Student: The target is an ANTAR domain-containing protein from an unclassified Streptomyces: MDRSRSTAPARGEAPASPGGAGPARRIGELRREARRLQEALVSHAVVDQATGVIITLGALRPDEGLEVLRSVSRRTGRALADVARLIVEWPSRDRLPDDVGPALRAALEEAGGG

The starting minibinder is: SKEEYKKRFSEIVRRIYSKPSSFSERKREIAFGIVYFIRMIPDPPEEIYEEAERVLEELLEEE

A model of the two together, with the target as the first chain:
Amino acid sequence: MDRSRSTAPARGEAPASPGGAGPARRIGELRREARRLQEALVSHAVVDQATGVIITLGALRPDEGLEVLRSVSRRTGRALADVARLIVEWPSRDRLPDDVGPALRAALEEAGGG
Amino acid sequence: SKEEYKKRFSEIVRRIYSKPSSFSERKREIAFGIVYFIRMIPDPPEEIYEEAERVLEELLEEE
């Protein structure tokens, strides 16, 4: 009585998933790391981050951004960190408060001598 | 083209992350704000990439 039933299972049916993952995966990793760093850094860091946004938007020199942020805080009566948070979160919320937008524009015009 | 601006932007970001000890904490946080802002905009215009690149390169060159 001989029972010889051996079947070789198929394999190698799942190839690697290259599907454009290289650049998209790197971008995703940077976003995750940036989010972790923001969460680990307190509200002080958000002021520096908003400074970077302002420098870019206003084509300012790096040392001019904090003064714009301070001007917005003074014009609106909002705390510096709160203004900074609003600016950093602006794209994800798709809005700025009615007092902040005009104040930012005015402050950028004061700083933007070119 | 926008693809070229995206590629150059990604290279600058890599340079910033590869040299954290030679880059002041303040400059790094400023750069982070720029990167975060650009990546949250769904379709940034080429002009914003161009300005961001200029600012980031200036931060990297200052000692």

Tutor: Every structure and binding outcome here is predicted by computation, not measured.

Student: Could S18E, E29R and R54K give the binder a tighter hold on the target?

Tutor: No, a looser hold is predicted. The variant finds no reliable placement. Of the three original residues, only E29 sits firmly against the target, at A45 and D48, so it is the natural suspect.

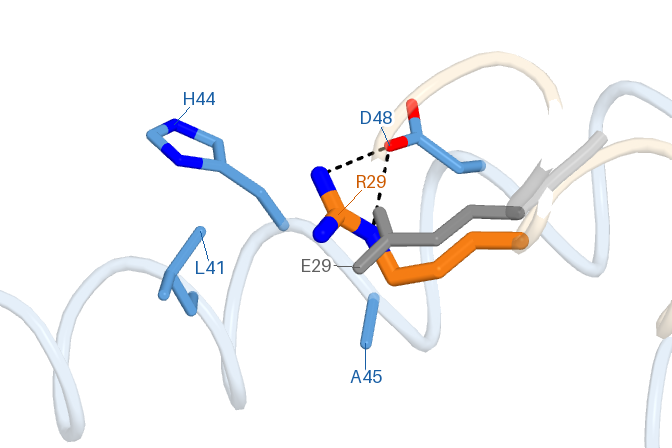
E29R near target A45 and D48, with the old side chain gray, the new one orange and target residues blue. The close-ups each come from a single predicted structure, whose polar contacts are dashed; the description keeps to bonds found in a majority of the models.

Student: Is R26E with R39K and I48D an upgrade?

Tutor: No, a predicted downgrade, again with uncertain docking. Binder R26 forms a salt bridge with target D48, which glutamate would probably repel. I48D also puts a charge where isoleucine meets target T56.

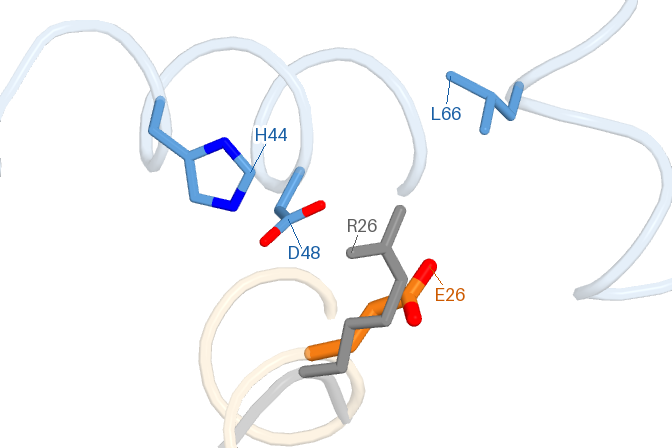
R26E laid onto the earlier pose, near target H44, D48 and L66.

Student: So if I introduce R39Y, M40K and I41F, does binding go down?

Tutor: No, it holds steady in the prediction, and the starting design remains the incumbent. K40 keeps methionine's contact with target P91 but loses S92, F41 only grazes P91, and position 39 makes no lasting contact. This edge seems tolerant.

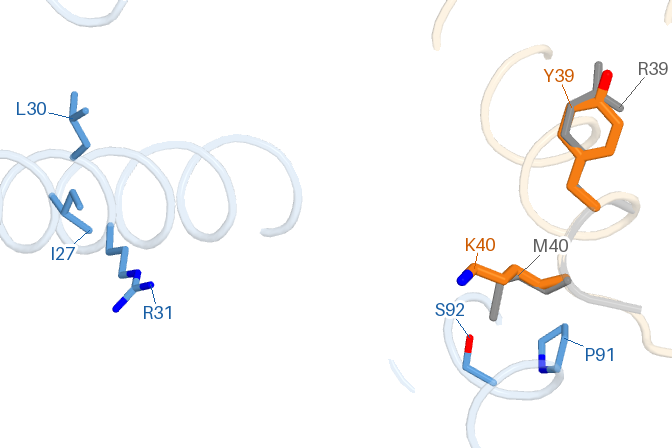
M40K and R39Y near target P91 and S92.

Student: Could E51N tighten the hold?

Tutor: Yes, the modelled hold is tighter, making this the incumbent. Glutamate only rests against target A59. As the pose shifts, asparagine keeps that contact, packs against T56 and hydrogen-bonds to its backbone. Its amide can donate a hydrogen bond, unlike a carboxylate, which likely explains the gain.

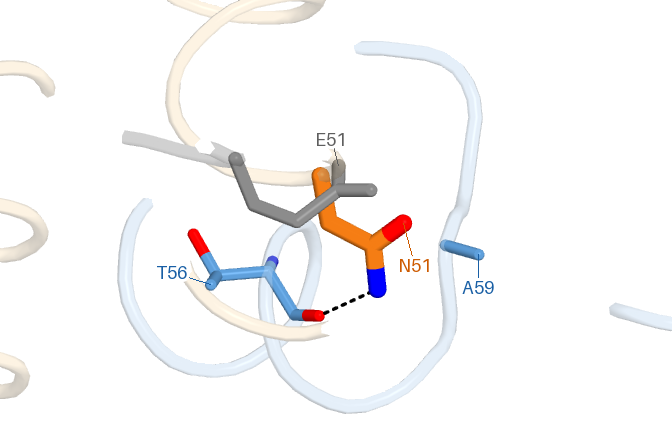
E51N beside target T56 and A59.

Student: Is I30R an upgrade?

Tutor: No, a computed downgrade. Isoleucine lies against target D48, whereas arginine meets G52 and forms no salt bridge. Binder E29 also loses target D48, and binder E58 loses P62, so the longer side chain may unsettle this design's fit.

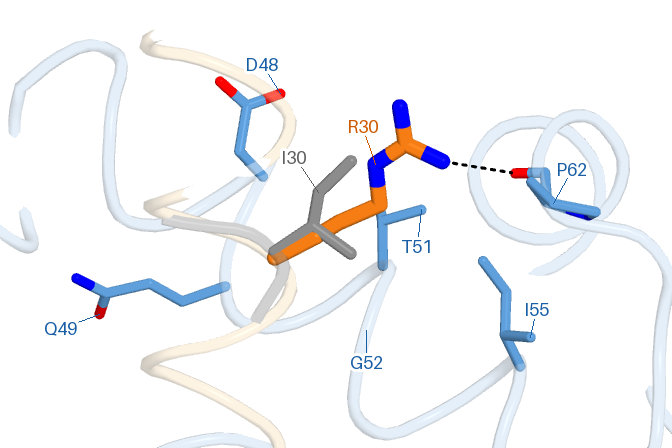
I30R near target D48, G52 and P62.

Student: If I introduce I38V, M40S and V55R, does binding go down?

Tutor: No, predicted binding goes up, and all three carry forward. R55 keeps valine's contact with target I55 and reaches L60, hydrogen-bonding to its backbone. S40 retains P91 and V38 brushes T56, though binder E58 loses P62. Arginine's reach plausibly helps, but its effect is not isolated.

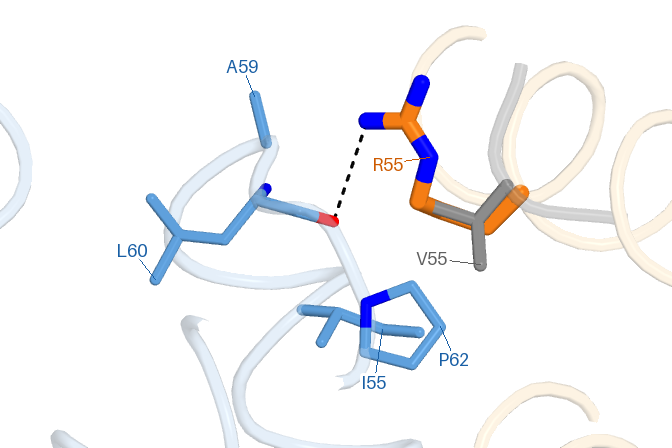
V55R near target I55, A59 and L60.

Student: Could E29L, G33Y, I34M and Y36L give a tighter hold?

Tutor: No, a far looser one is expected, with no dependable pose. Binder G33 lies over target Q49, G52 and V53, where a tyrosine ring may not fit. The leucines also cannot make E29's hydrogen bond to target Q49 or Y36's to V88 and S92.

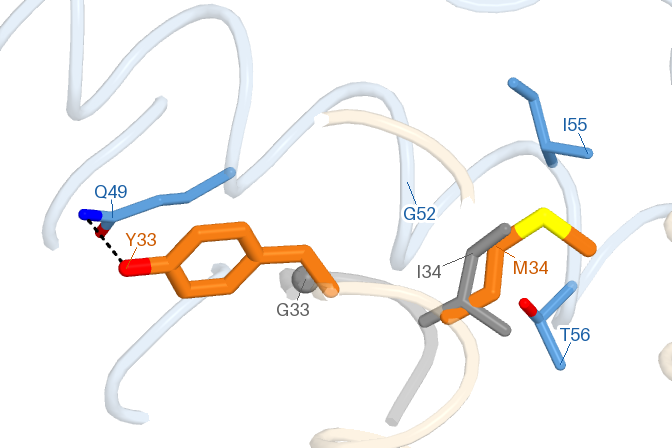
G33Y and I34M near target Q49, G52 and I55.

Student: Is R26K with E29R, F37A and V38I an upgrade?

Tutor: No, a large predicted downgrade, without convincing docking. Binder F37 spans target V53, T56, L57 and P91, and alanine would leave that mostly hydrophobic patch uncovered. Two residues touching target D48 change too, so the cause is uncertain.

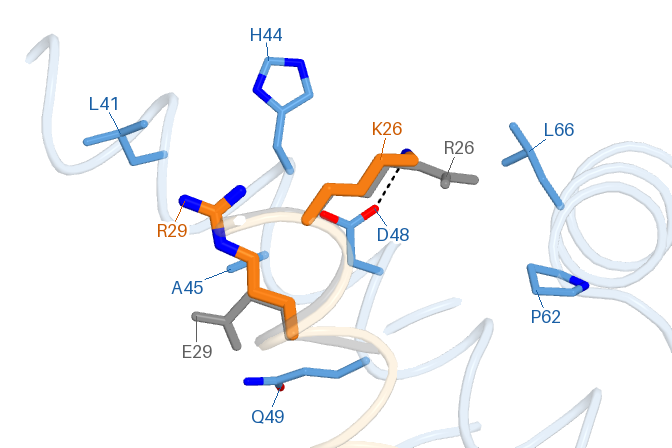
E29R and R26K near target A45, D48 and Q49.

Student: With E29N, V35I and I41L, does binding drop?

Tutor: No, computed binding rises, giving a new incumbent. N29 still lies against target A45 and D48, though the hydrogen bond to Q49 disappears. L41 skims P91, I35 makes no lasting contact, and binder I48 regains T56. Removing a negative charge beside D48 may contribute.

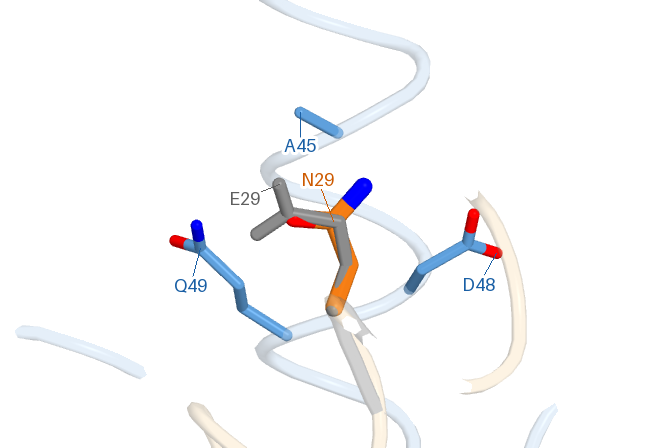
E29N beside target A45, D48 and Q49.

Student: Could R26L, G33L and R55Y tighten the hold?

Tutor: No, the modelled hold is much looser, and the binder has no clear placement. These mutations remove the charge that pairs with target D48, add bulk at glycine's close approach, and replace the arginine bonded to the target backbone at A59 and L60. Each could hurt.

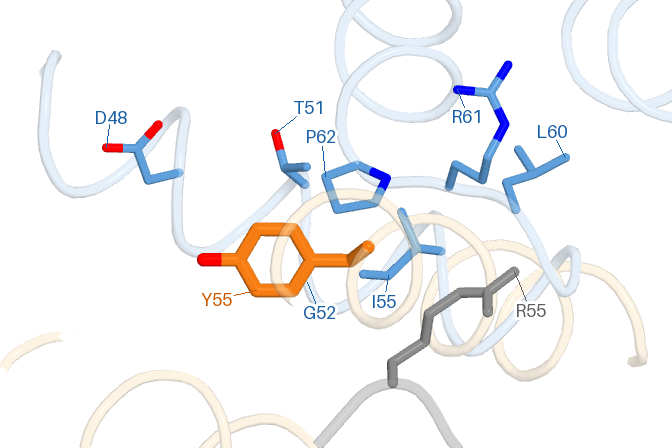
R55Y laid onto the earlier pose, near target I55, L60 and P62.

Student: Is E25N with I30R and Y36I an upgrade?

Tutor: No, more of a predicted sidegrade, so the incumbent stays. Position 30 trades target D48 and T51 for I55 and P62, position 36 loses V88 and S92, and N25 stays clear. Binder F32 gains Q49, while N29 loses D48 and I34 loses I55. Gains and losses may cancel, so arginine's cost at 30 seems to depend on context.

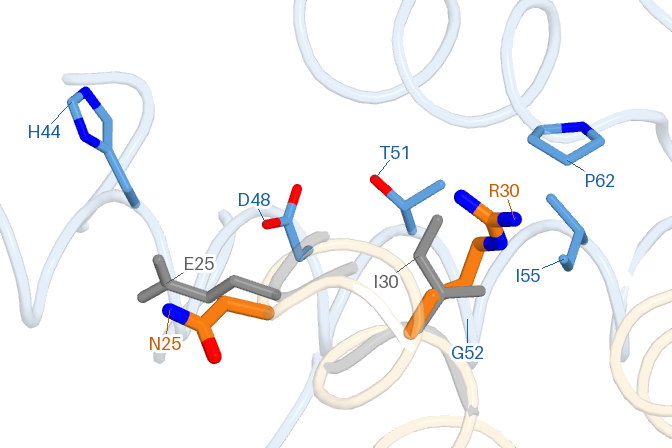
I30R and E25N, with target D48, T51, I55 and P62.

Student: So if I introduce N29R, R39Y and S40R, does binding go down?

Tutor: Yes, it drops in the prediction. R29 keeps target A45 and gains a salt bridge with D48, R40 leans on P91, and Y39 stays clear, while binder Y36 loses its hydrogen bond to S92. The contacts don't readily explain the drop; an extra salt bridge is no guarantee.

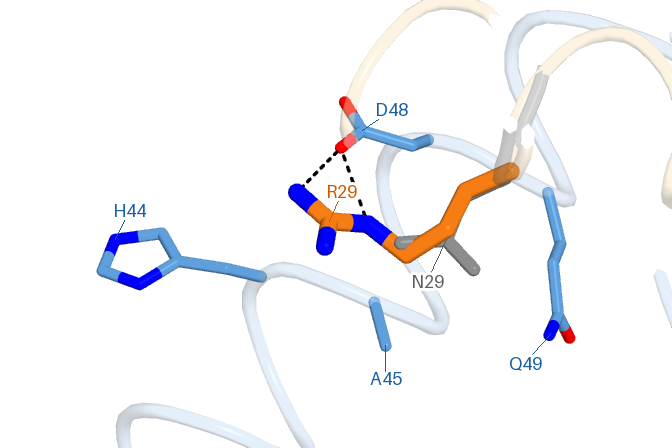
N29R near target A45 and D48.

Student: Could F37Q give a tighter hold?

Tutor: No, a far looser hold is predicted, with no trustworthy pose. Polar glutamine probably cannot replace the ring's broad packing against target V53, T56, L57 and P91. As a lone mutation, this points directly to F37 as an anchor.

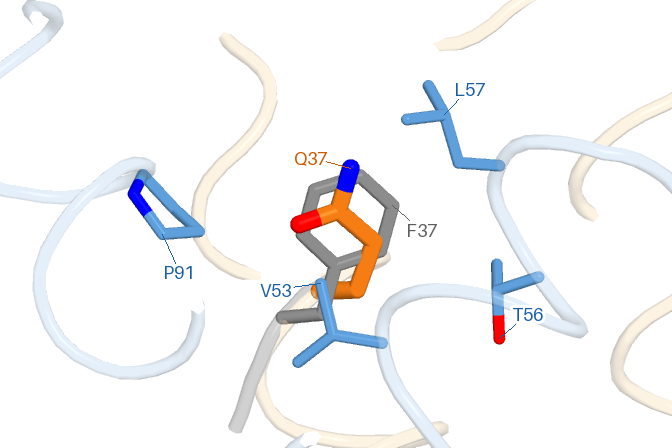
F37Q near target V53, T56, L57 and P91.

Student: Is G33A an upgrade?

Tutor: No, a steep computed downgrade. Glycine lightly touches target Q49, G52 and V53, whereas alanine presses on Q49. Binder N29 gains a hydrogen bond to D48, but Y36 loses V88 and S92. Even one methyl group seems to disturb the close fit, consistent with the earlier tyrosine and leucine variants.

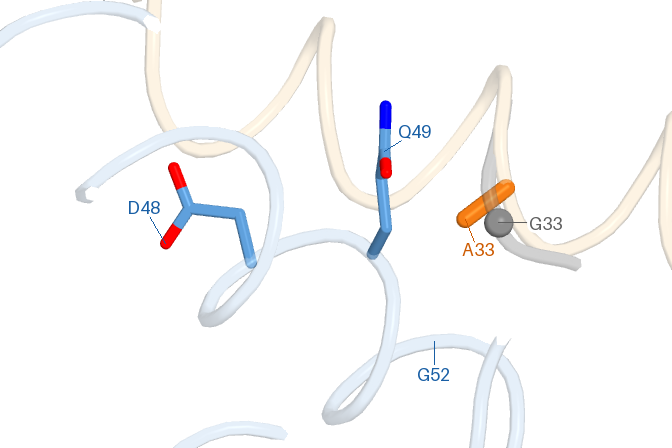
G33A near target D48, Q49 and G52.

Student: If I introduce R26L, L41F and R55K, does binding fall?

Tutor: Yes, predicted binding falls. L26 touches target D48 without a salt bridge, and F41 leaves P91, though K55 keeps I55 and the backbone bond to L60. Binder I30, I34 and I48 lose target T51, I55 and T56, respectively. The missing charge pair is a plausible cause.

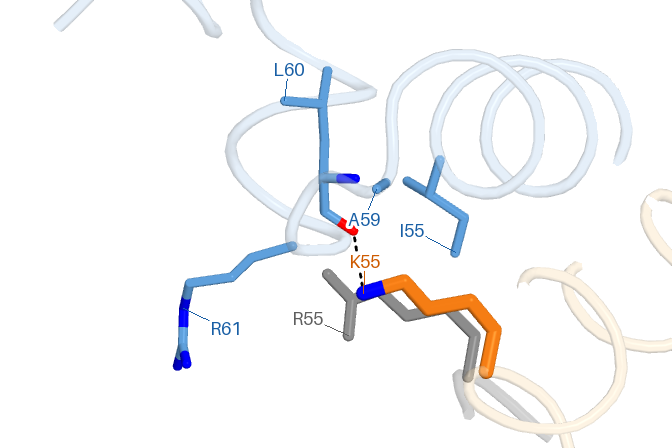
R55K near target I55, A59 and L60.

Student: Could R26M, I30K, I48V and A52S tighten the hold?

Tutor: No, the expected hold is far looser, with no settled pose. Methionine cannot form the salt bridge with target D48, lysine replaces packing against D48 and T51, and two residues facing T56 change. Their effects cannot be separated.

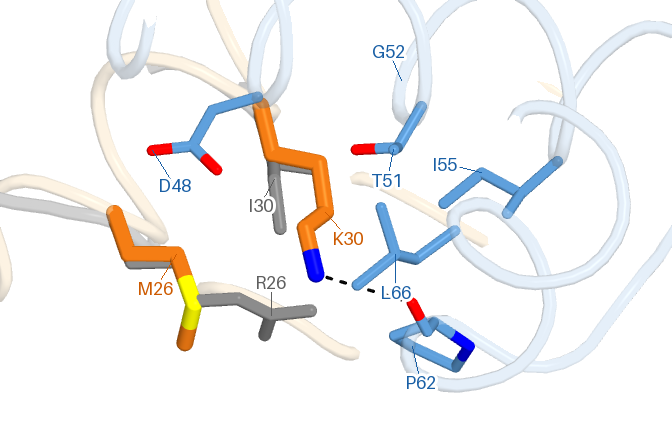
I30K and R26M near target D48, T51 and I55.

Student: Is E11R with I16V, I34V and Y36N an upgrade?

Tutor: Yes, a predicted upgrade, and it becomes the incumbent. V34 keeps isoleucine's contacts with target G52 and I55, and binder R55 gains packing against A59. N36 gives up V88 and S92, suggesting those contacts are dispensable, while R11 and V16 make no lasting contact. The contacts leave the gain largely unexplained.

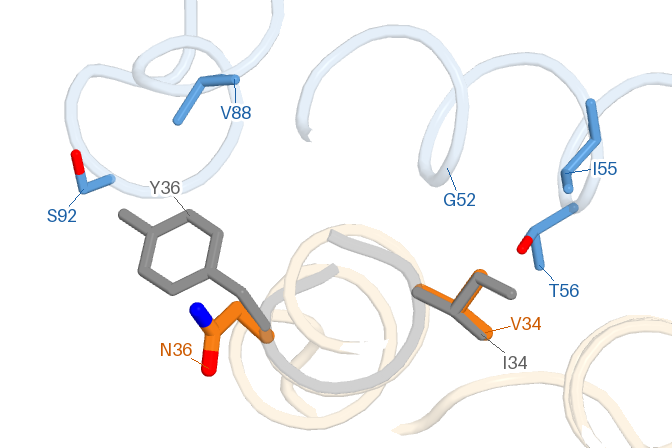
I34V and Y36N near target G52, I55, V88 and S92.

Student: Which design is best overall?

Tutor: That last one, predicted to bind far better than the start, with a confidently modelled interface: SKEEYKKRFSRIVRRVYSKPSSFSERKRNIAFGVINFVRSLPDPPEEIYENAERRLEELLEEE

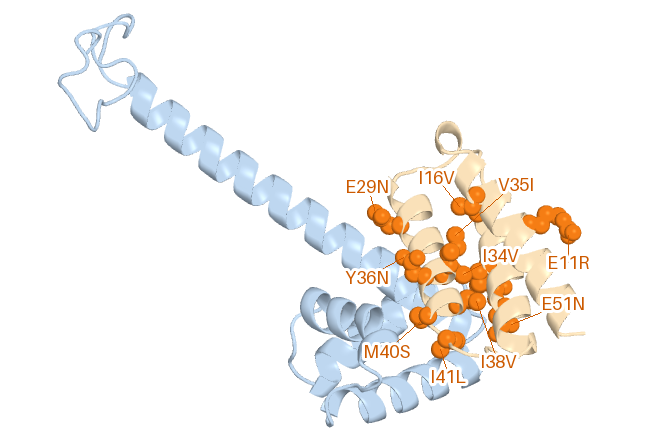
The final complex, with the target pale blue, the binder pale orange and side chains that differ from the start as orange spheres.

Student: What does this target want from a binder?

Tutor: On the binder's second helix, the predictions favor an aromatic F37 over target V53, T56, L57 and P91, glycine at 33, and R26 paired with target D48. They also favor neutral N29 beside A45 and D48, and branched hydrophobic residues at 30 and 34 against D48, T51, G52 and I55. On the third helix, they favor I48 against target T56, N51 bonding to T56's backbone, and a long R55 along I55 and A59. Binder positions 36 and 40 look more forgiving.

They argue against any bulk at 33 or a small or polar residue at 37. Less directly, since other mutations came along, they discourage replacing R26 or putting arginine at 29.